A tyrosine sits on a helix of a bacterial DNA alkylation repair protein, with hydrophobic side chains nearby and lysines and arginines across the surrounding surface. This patch is the target, and the binder is an antibody Fv made of a heavy and a light variable domain.

The target sequence is: MTLDDVLAQLEKAGSAQTRKTYGRHGITSPMFGVSYAVLGKLVKTIKVDQALAEALWATGNHDARILATPVP

The starting binder is: VH: QVQLQQSGAELSKPGASVKMSCKASGYDFIYNFMHWIKQRPGQGLEWIGYIIPLEGLIEYNQNFKDKATLTADKSSSTAYMELSSLTSEDSAVYYCARDDDVLDYWGQGTTLTVSS VL: DIQLTQSPSSLAVSAGDNVTMSCKSSQSLYDSEDNINYLAWYQQKPGQSPKLLIYWASNRYSGVPDRFTGSGSGTDFTLTISRVQVEDLAIYYCHQGADYSTFGGGTKLEIK

Modelled complex:
Amino acid sequence: MTLDDVLAQLEKAGSAQTRKTYGRHGITSPMFGVSYAVLGKLVKTIKVDQALAEALWATGNHDARILATPVP
Amino acid sequence: QVQLQQSGAELSKPGASVKMSCKASGYDFIYNFMHWIKQRPGQGLEWIGYIIPLEGLIEYNQNFKDKATLTADKSSSTAYMELSSLTSEDSAVYYCARDDDVLDYWGQGTTLTVSS
Amino acid sequence: DIQLTQSPSSLAVSAGDNVTMSCKSSQSLYDSEDNINYLAWYQQKPGQSPKLLIYWASNRYSGVPDRFTGSGSGTDFTLTISRVQVEDLAIYYCHQGADYSTFGGGTKLEIK
Repeated sequence: MTLDDVLAQLEKAGSAQTRKTYGRHGITSPMFGVSYAVLGKLVKTIKVDQALAEALWATGNHDARILATPVP
Repeated sequence: QVQLQQSGAELSKPGASVKMSCKASGYDFIYNFMHWIKQRPGQGLEWIGYIIPLEGLIEYNQNFKDKATLTADKSSSTAYMELSSLTSEDSAVYYCARDDDVLDYWGQGTTLTVSS
Repeated sequence: DIQLTQSPSSLAVSAGDNVTMSCKSSQSLYDSEDNINYLAWYQQKPGQSPKLLIYWASNRYSGVPDRFTGSGSGTDFTLTISRVQVEDLAIYYCHQGADYSTFGGGTKLEIK
């Protein structure tokens, strides 16, 4: 799955409610506003490899960086 | 199977502190908010706050900012809540609940009794 | 702060009756960009933890019988239980997730 394909999925999954919640925590990074629940499901379906993780991180986008974060 | 297993009942004295736990299993603990909710005997549900385990971000109900401290241990998939300066008003059942965009799974509750 | 007011505070009905209970919000729970009302209903049977019944005002959670119906938008929401059964004895809470988190005071349903 390409970087552009992943970013398109993140954009579709964003919500105003989630952006509001993150804003209360002072998160000023660019974001689509994807909830952690949705991000957790996307991590399982997208299967982010090392190259894709680096590309996602380089975007500076908050949602993309959560996907790029290695977790056990 | 998603499960939230809370620590056992507590009996405490006024002025003490107590720390209770909520161990999660059956899902990726770090990708969901964990909420805490208070219910006094015969009373309704009162939201305490949540923690985002992945980032360690916490939001409190204003009424609990000086009462509750929320933490999480990612390696053990366990959320904690510490209550300080206990009074009889803190006697309640305390629930943890997973936020999967809604509070879909709840722990069994931890009963705290604060007696003089 | 968003306040949720539930009414009635309690009611008693016979098995087989239809029941309606209200949740009113001090502020709109509808987000026009998301097209979602951030209102949920929970059932708490005696001695048990709350269980999710309805989310986003009208969506039944998995495994919830179709006799439970959520409706409403904005500030006024309704839970309807058709053909009430003995096992529906519980306290019903509404919950908002639009701004922080708030529970209503609950409606106690008793079966005569």

Every structure and every effect on binding described here is computed rather than measured. Residues are numbered sequentially along each chain, not by an antibody convention. Binder residues are marked heavy or light, and unmarked residues belong to the target.

In the starting model, the tyrosine, Y36, is surrounded by heavy F33, heavy I52, heavy L54 and heavy E55. The light chain lies along the stretch from S15 to R24, and acidic residues from both chains pair with the target's positive charges. Each mutant is made from, and compared with, the best design so far, called the template.

The first mutant combines heavy Y31H with light D99Q. Heavy Y31, in CDR-H1, rests against G40, V43 and V71 and shares a backbone hydrogen bond with A37, while light D99, in CDR-L3, forms salt bridges with K20 and R24. Given these mutations, the binder is predicted to bind far worse. No reliable complex emerges, so there are no new contacts to read. Either the smaller, more polar ring or the lost charge could be responsible, and the starting design remains the template.

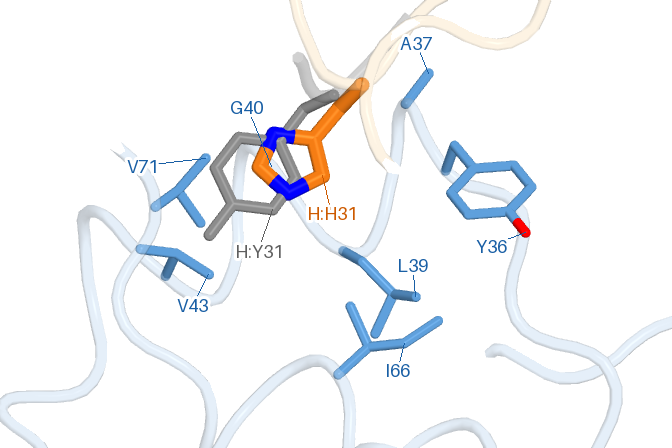
Heavy Y31H is shown with the old side chain in gray, the new one in orange, and target residues including A37, G40, V43 and V71 in blue. Dashes in these pictures mark polar contacts in a single prediction; a bond that most other predictions lack is treated as absent in the text.

Heavy Y31F removes only the hydroxyl from the ring that lies on G40, V43 and V71. If this mutation is made, the binder is expected to bind about equally well. Phenylalanine keeps the backbone bond to A37 and the packing on G40, though not the contacts with the valines. The hydroxyl therefore seems dispensable, but a tie does not replace the template.

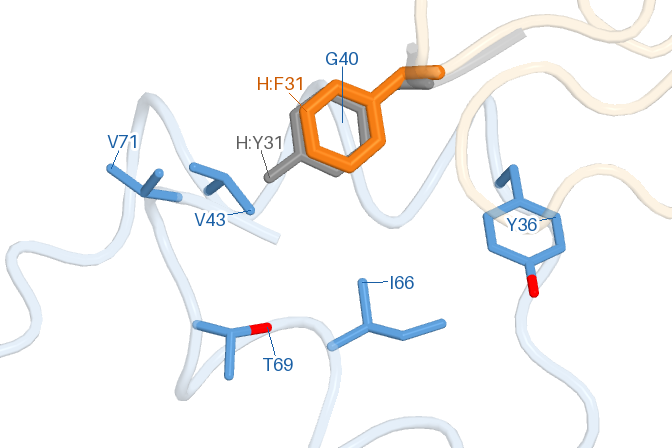
Heavy Y31F is shown near target Y36, G40, V43 and V71.

Heavy Y31L replaces the same ring over G40 with a branched aliphatic side chain. The change hurts predicted binding severely, and the binder can no longer be placed with confidence. Since phenylalanine serves here and leucine does not, hydrophobicity alone appears insufficient. Glycine leaves a flat spot on a helix, which a broad aromatic ring may cover especially well.

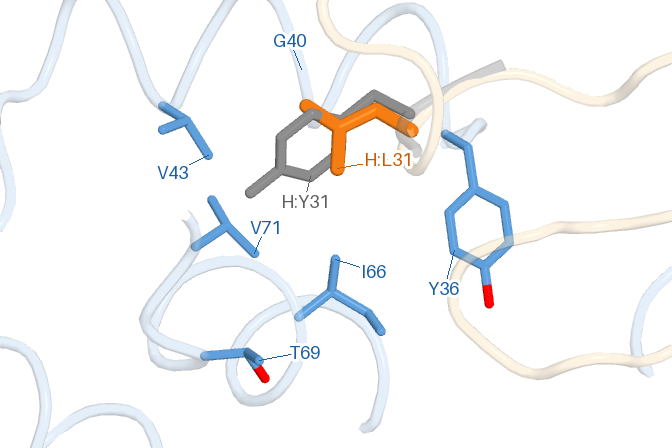
Heavy Y31L is laid onto the template's pose beside target G40, V43 and V71.

Another mutant pairs heavy L54Y with light D99S. Heavy L54, in CDR-H2, touches Y36 and I66, and light D99 is the partner of K20 and R24. Modeling suggests that the binder retains about the same affinity, so neither mutation is kept. The new tyrosine holds the leucine's contacts and reaches V71, while the serine only grazes Q17 and K20. Elsewhere, heavy Y31 gains packing on Y36 and heavy Y50 loses its packing on H25. A gain may be offsetting a loss, but the salt bridges of light D99 are evidently not essential in this setting.

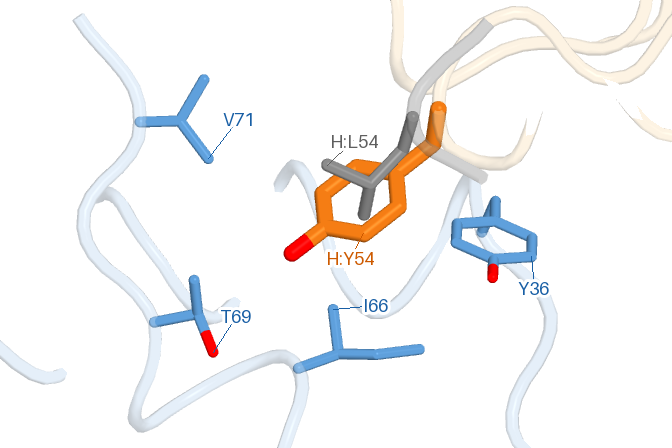
Heavy L54Y is shown with target Y36, I66, T69 and V71.

Light Y38R changes a CDR-L1 tyrosine that lies against Q17. This mutant is predicted to bind more loosely than the template. Arginine still touches Q17, but heavy E55 loses its hydrogen bond to H62, heavy D100 loses its salt bridge with K41, and heavy Y31 trades V71 for Y36. A flexible cation may suit this basic surface poorly and shift the way the whole Fv sits.

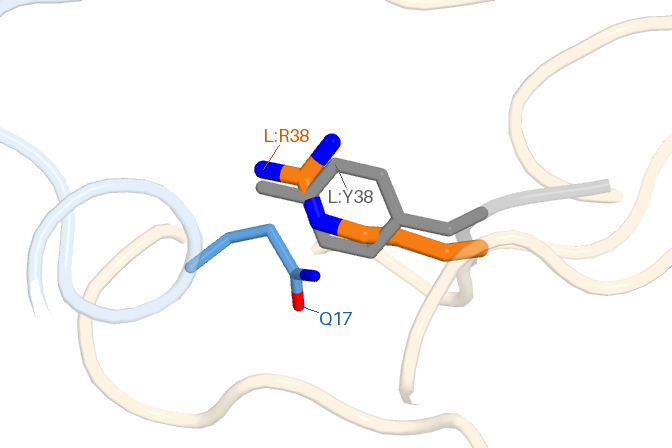
Light Y38R is shown beside target Q17.

Light D34Y and light G97H are made together. Light D34 lies on S15 and A16 and hydrogen bonds to the backbone of A16 and Q17, while the backbone of light G97 bonds to Q17. The prediction for the pair is a large loss, with no dependable pose. Aspartate is well suited to the exposed backbone amides at the start of a helix, and glycine fits where little else can. Added bulk at either position could explain the result.

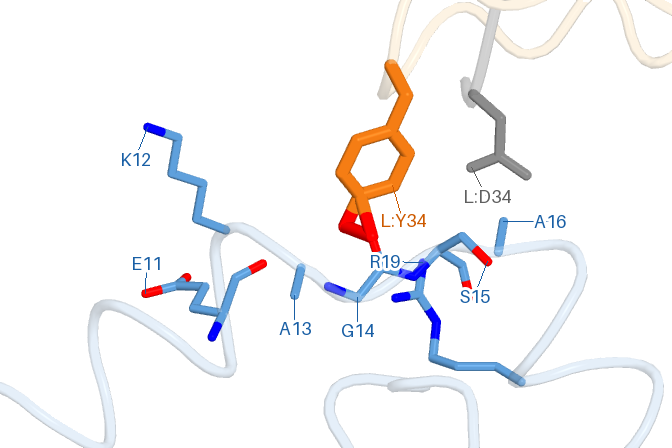
Light D34Y is shown near target G14, S15, A16 and R19.

Heavy D100W puts a large aromatic group in place of the CDR-H3 aspartate that pairs with K41. With this mutation, the binder is expected to bind worse. The tryptophan settles against T21, but the salt bridge is gone and neighboring heavy D101 loses its hydrogen bond to S35. The new packing apparently does not repay the lost polar interactions.

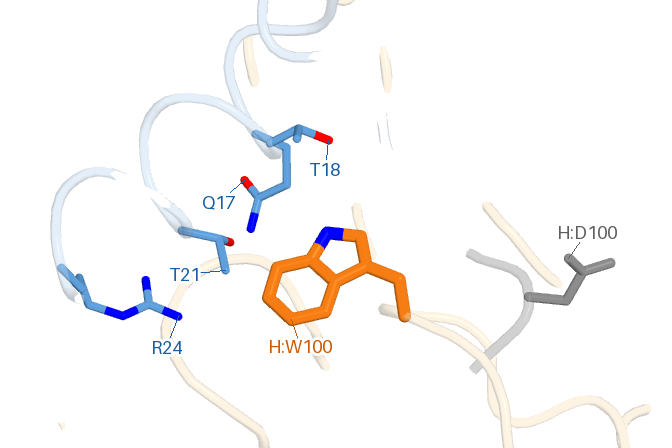
Heavy D100W is shown with the old binder laid onto the new pose, near target Q17, T18, T21 and R24.

Heavy D101K reverses the charge of the residue that bonds to S35. If it is made, the binder is predicted to bind far worse. The lysine finds no lasting partner, and the losses spread: heavy Y50 no longer packs against H25, heavy E55 loses H62, and light A98 loses its backbone bond to Q17. Lysine cannot accept a hydrogen bond as aspartate does, and its charge is probably unwelcome near the target's own lysines.

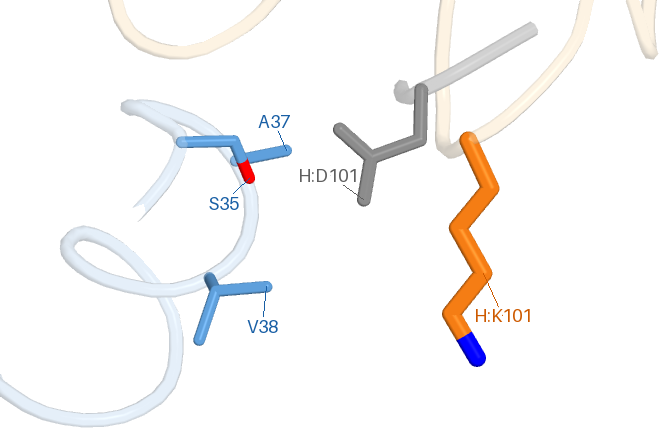
Heavy D101K is shown with target S35, A37 and V38.

Heavy L57I exchanges a CDR-H2 leucine resting on H25 for its isomer. The change greatly harms computed binding and leaves no trustworthy model of the complex. Isoleucine branches closer to the backbone, which might crowd the loop or shorten its reach toward H25, but there are no contacts to explain so large an effect.

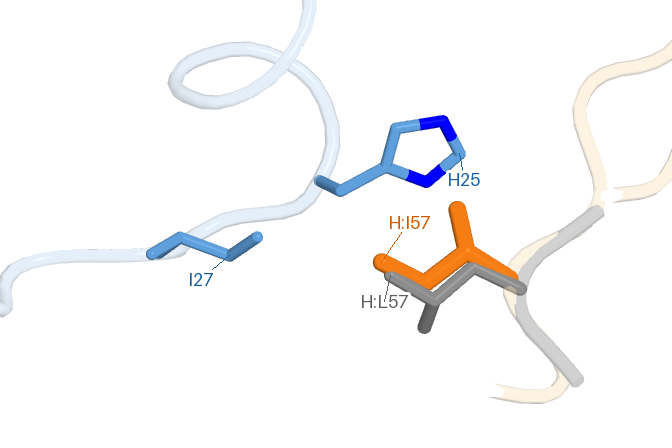
Heavy L57I is laid onto the template's pose next to target H25 and I27.

Light Y38F and light Y100H alter the tyrosines that lie against Q17 and R24, respectively. Modeling suggests that the binder loses much of its affinity, and its position on the target becomes uncertain. The missing hydroxyl at the first site and the smaller ring at the second cannot be told apart as causes.

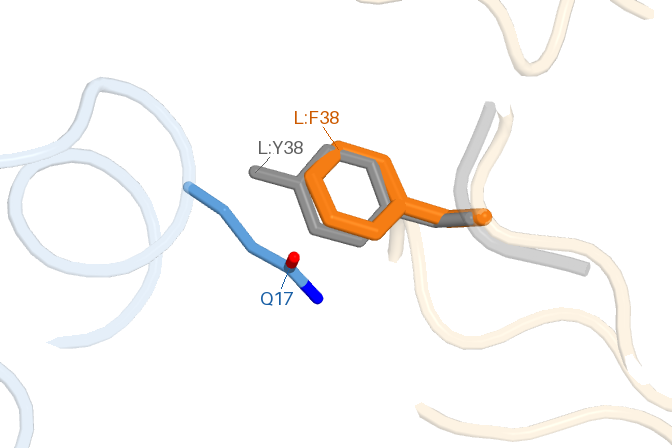
Light Y38F is shown beside target Q17.

Heavy I52Y enlarges a side chain that sits directly against Y36. The mutant is predicted to be far looser than the template, and no convincing pose is found. Several binder residues already crowd around Y36, so there may be no room for another ring at this position.

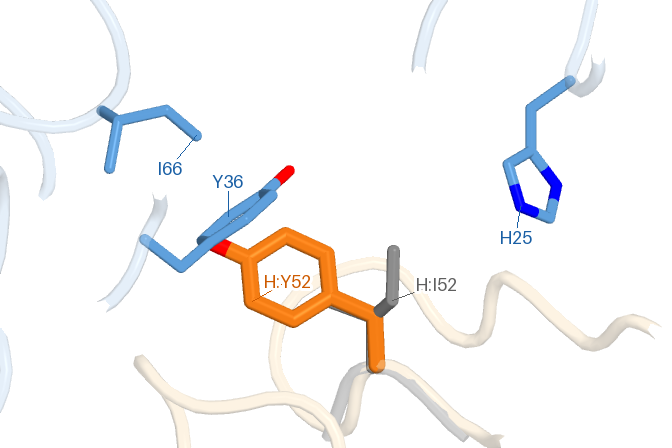
Heavy I52Y is laid onto the template's pose among target H25, Y36 and I66.

Heavy D28S and heavy F33Y are introduced together into CDR-H1, still on the starting design. Heavy D28 forms a salt bridge with K44, and heavy F33 touches T21 and Y36. The prediction is a gain, and the double mutant becomes the template. The serine only brushes K44, the tyrosine keeps Y36 but not T21, and heavy E55 loses its hydrogen bonds to Y36 and H62. These contacts do not explain the improvement, and neither mutation can be credited alone.

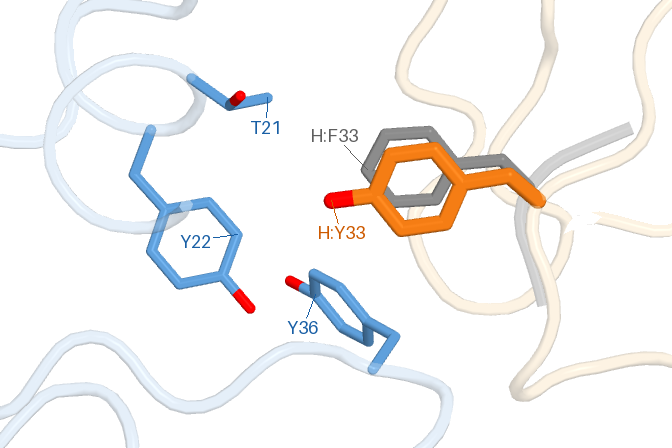
Heavy F33Y is shown with target T21, Y22 and Y36.

On this new template, light Y38E replaces the ring against Q17 with a carboxylate. Given this mutation, the binder is expected to bind far worse, and it adopts no well-defined pose. A basic target thus does not reward acid everywhere. Glutamate lacks the ring's flat face and may also be repelled by light E33 and light D34 in the same loop.

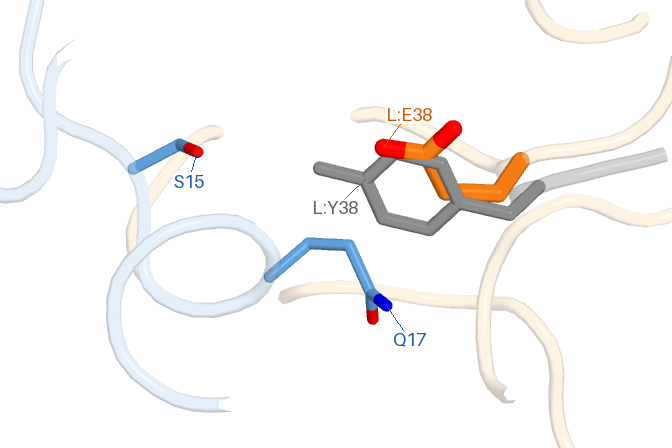
Light Y38E is shown near target S15 and Q17.

Light Y38V offers Q17 a small hydrophobic side chain in place of the same tyrosine. If it is made, predicted binding is again far worse. Valine still touches Q17, but light D34 loses its packing on A16 and its bond to the Q17 backbone, and heavy D101 loses S35. Taken with the arginine and glutamate mutants, this suggests that the tyrosine helps to seat its neighbors, and that merely reaching Q17 is not enough.

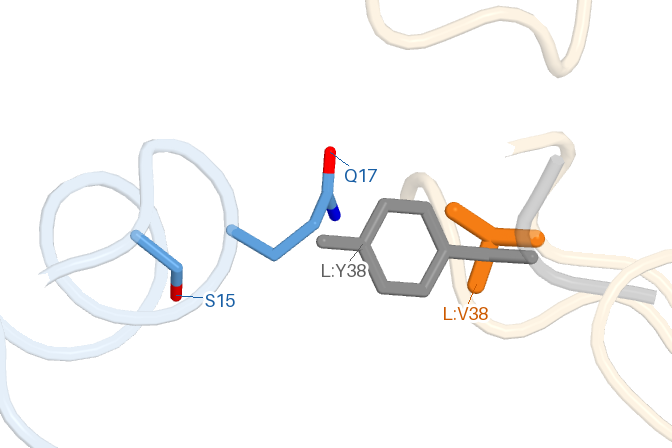
Light Y38V is shown near target S15 and Q17.

Heavy L57F puts an aromatic ring where leucine meets H25. The change helps predicted binding and is carried into the template. Phenylalanine keeps H25 and extends to I27, while heavy Y33 and heavy E59 close in on H25 and heavy L54 settles against I66. Like leucine, and unlike isoleucine, phenylalanine is unbranched at its first side-chain carbon. It may therefore preserve the loop's shape while covering more of the target.

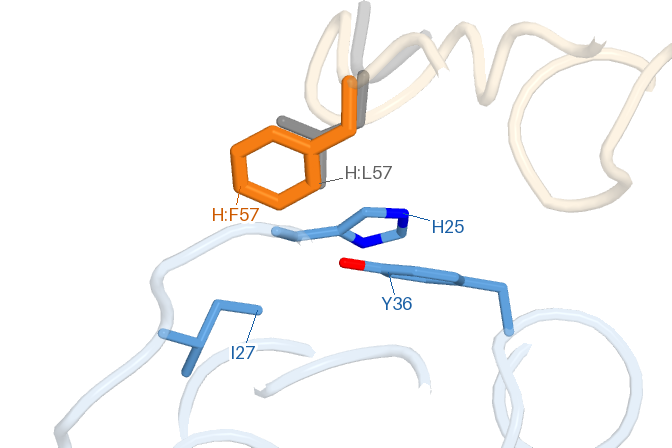
Heavy L57F is shown with target H25, I27 and Y36.

Heavy V102I adds a carbon to a CDR-H3 residue that has no persistent contact with the target. Modeling suggests that the binder gains affinity, and this mutant becomes the template. Isoleucine makes no lasting contact either, yet heavy S28 now hydrogen bonds to K44 and heavy E55 recovers its bonds to Y36 and H62. The effect is presumably indirect, perhaps through fuller packing within the Fv.

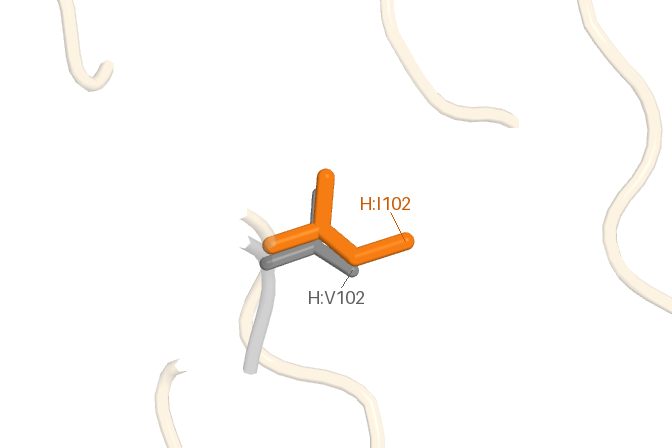
Heavy V102I is shown with no target residue close enough to be drawn.

Light Y100I replaces the CDR-L3 ring that lies along R24 with an aliphatic group. The mutant is predicted to be on par with the template and is not adopted. Isoleucine maintains the contact with R24, although heavy E55 loses its bonds to Y36 and H62 and heavy E59 loses its packing on H25. A nonpolar surface against the arginine seems adequate, with or without a ring.

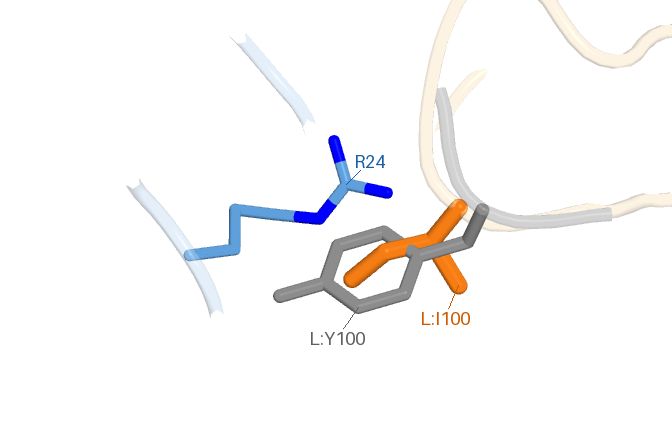
Light Y100I is shown beside target R24.

The best design overall carries the heavy chain mutations D28S, F33Y, L57F and V102I, with the light chain unchanged. Its interface is modeled with confidence, and it is predicted to bind far better than the starting design.

Its sequence is: VH: QVQLQQSGAELSKPGASVKMSCKASGYSFIYNYMHWIKQRPGQGLEWIGYIIPLEGFIEYNQNFKDKATLTADKSSSTAYMELSSLTSEDSAVYYCARDDDILDYWGQGTTLTVSS VL: DIQLTQSPSSLAVSAGDNVTMSCKSSQSLYDSEDNINYLAWYQQKPGQSPKLLIYWASNRYSGVPDRFTGSGSGTDFTLTISRVQVEDLAIYYCHQGADYSTFGGGTKLEIK

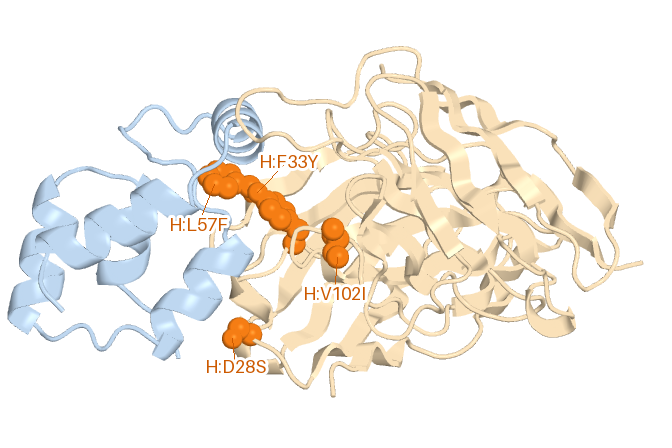
The whole final complex is shown with the target in pale blue, the binder in pale orange, and the side chains that differ from the start as orange spheres.

Against this target, the predictions favor a heavy chain closely fitted around Y36 and H25. They call for tyrosine or phenylalanine at heavy 31 over G40, a compact isoleucine at heavy 52 against Y36, and phenylalanine at heavy 57 across H25 and I27. Tyrosine at heavy 33 and serine at heavy 28 are favored as a pair, and isoleucine at heavy 102 appears to help from behind the contact surface.

Around this core, the predictions favor keeping the aspartates at heavy 100 and heavy 101 for K41 and S35, and the tyrosine at light 38 for Q17. Light D34 and light G97 are also best retained, although they are tested only together. Light 100 accepts isoleucine, and heavy 54 and light 99 tolerate a joint change to tyrosine and serine. The changes to avoid are leucine at heavy 31, isoleucine at heavy 57, a large ring at heavy 52 or heavy 100, a positive charge at heavy 101, and a charged or small side chain at light 38.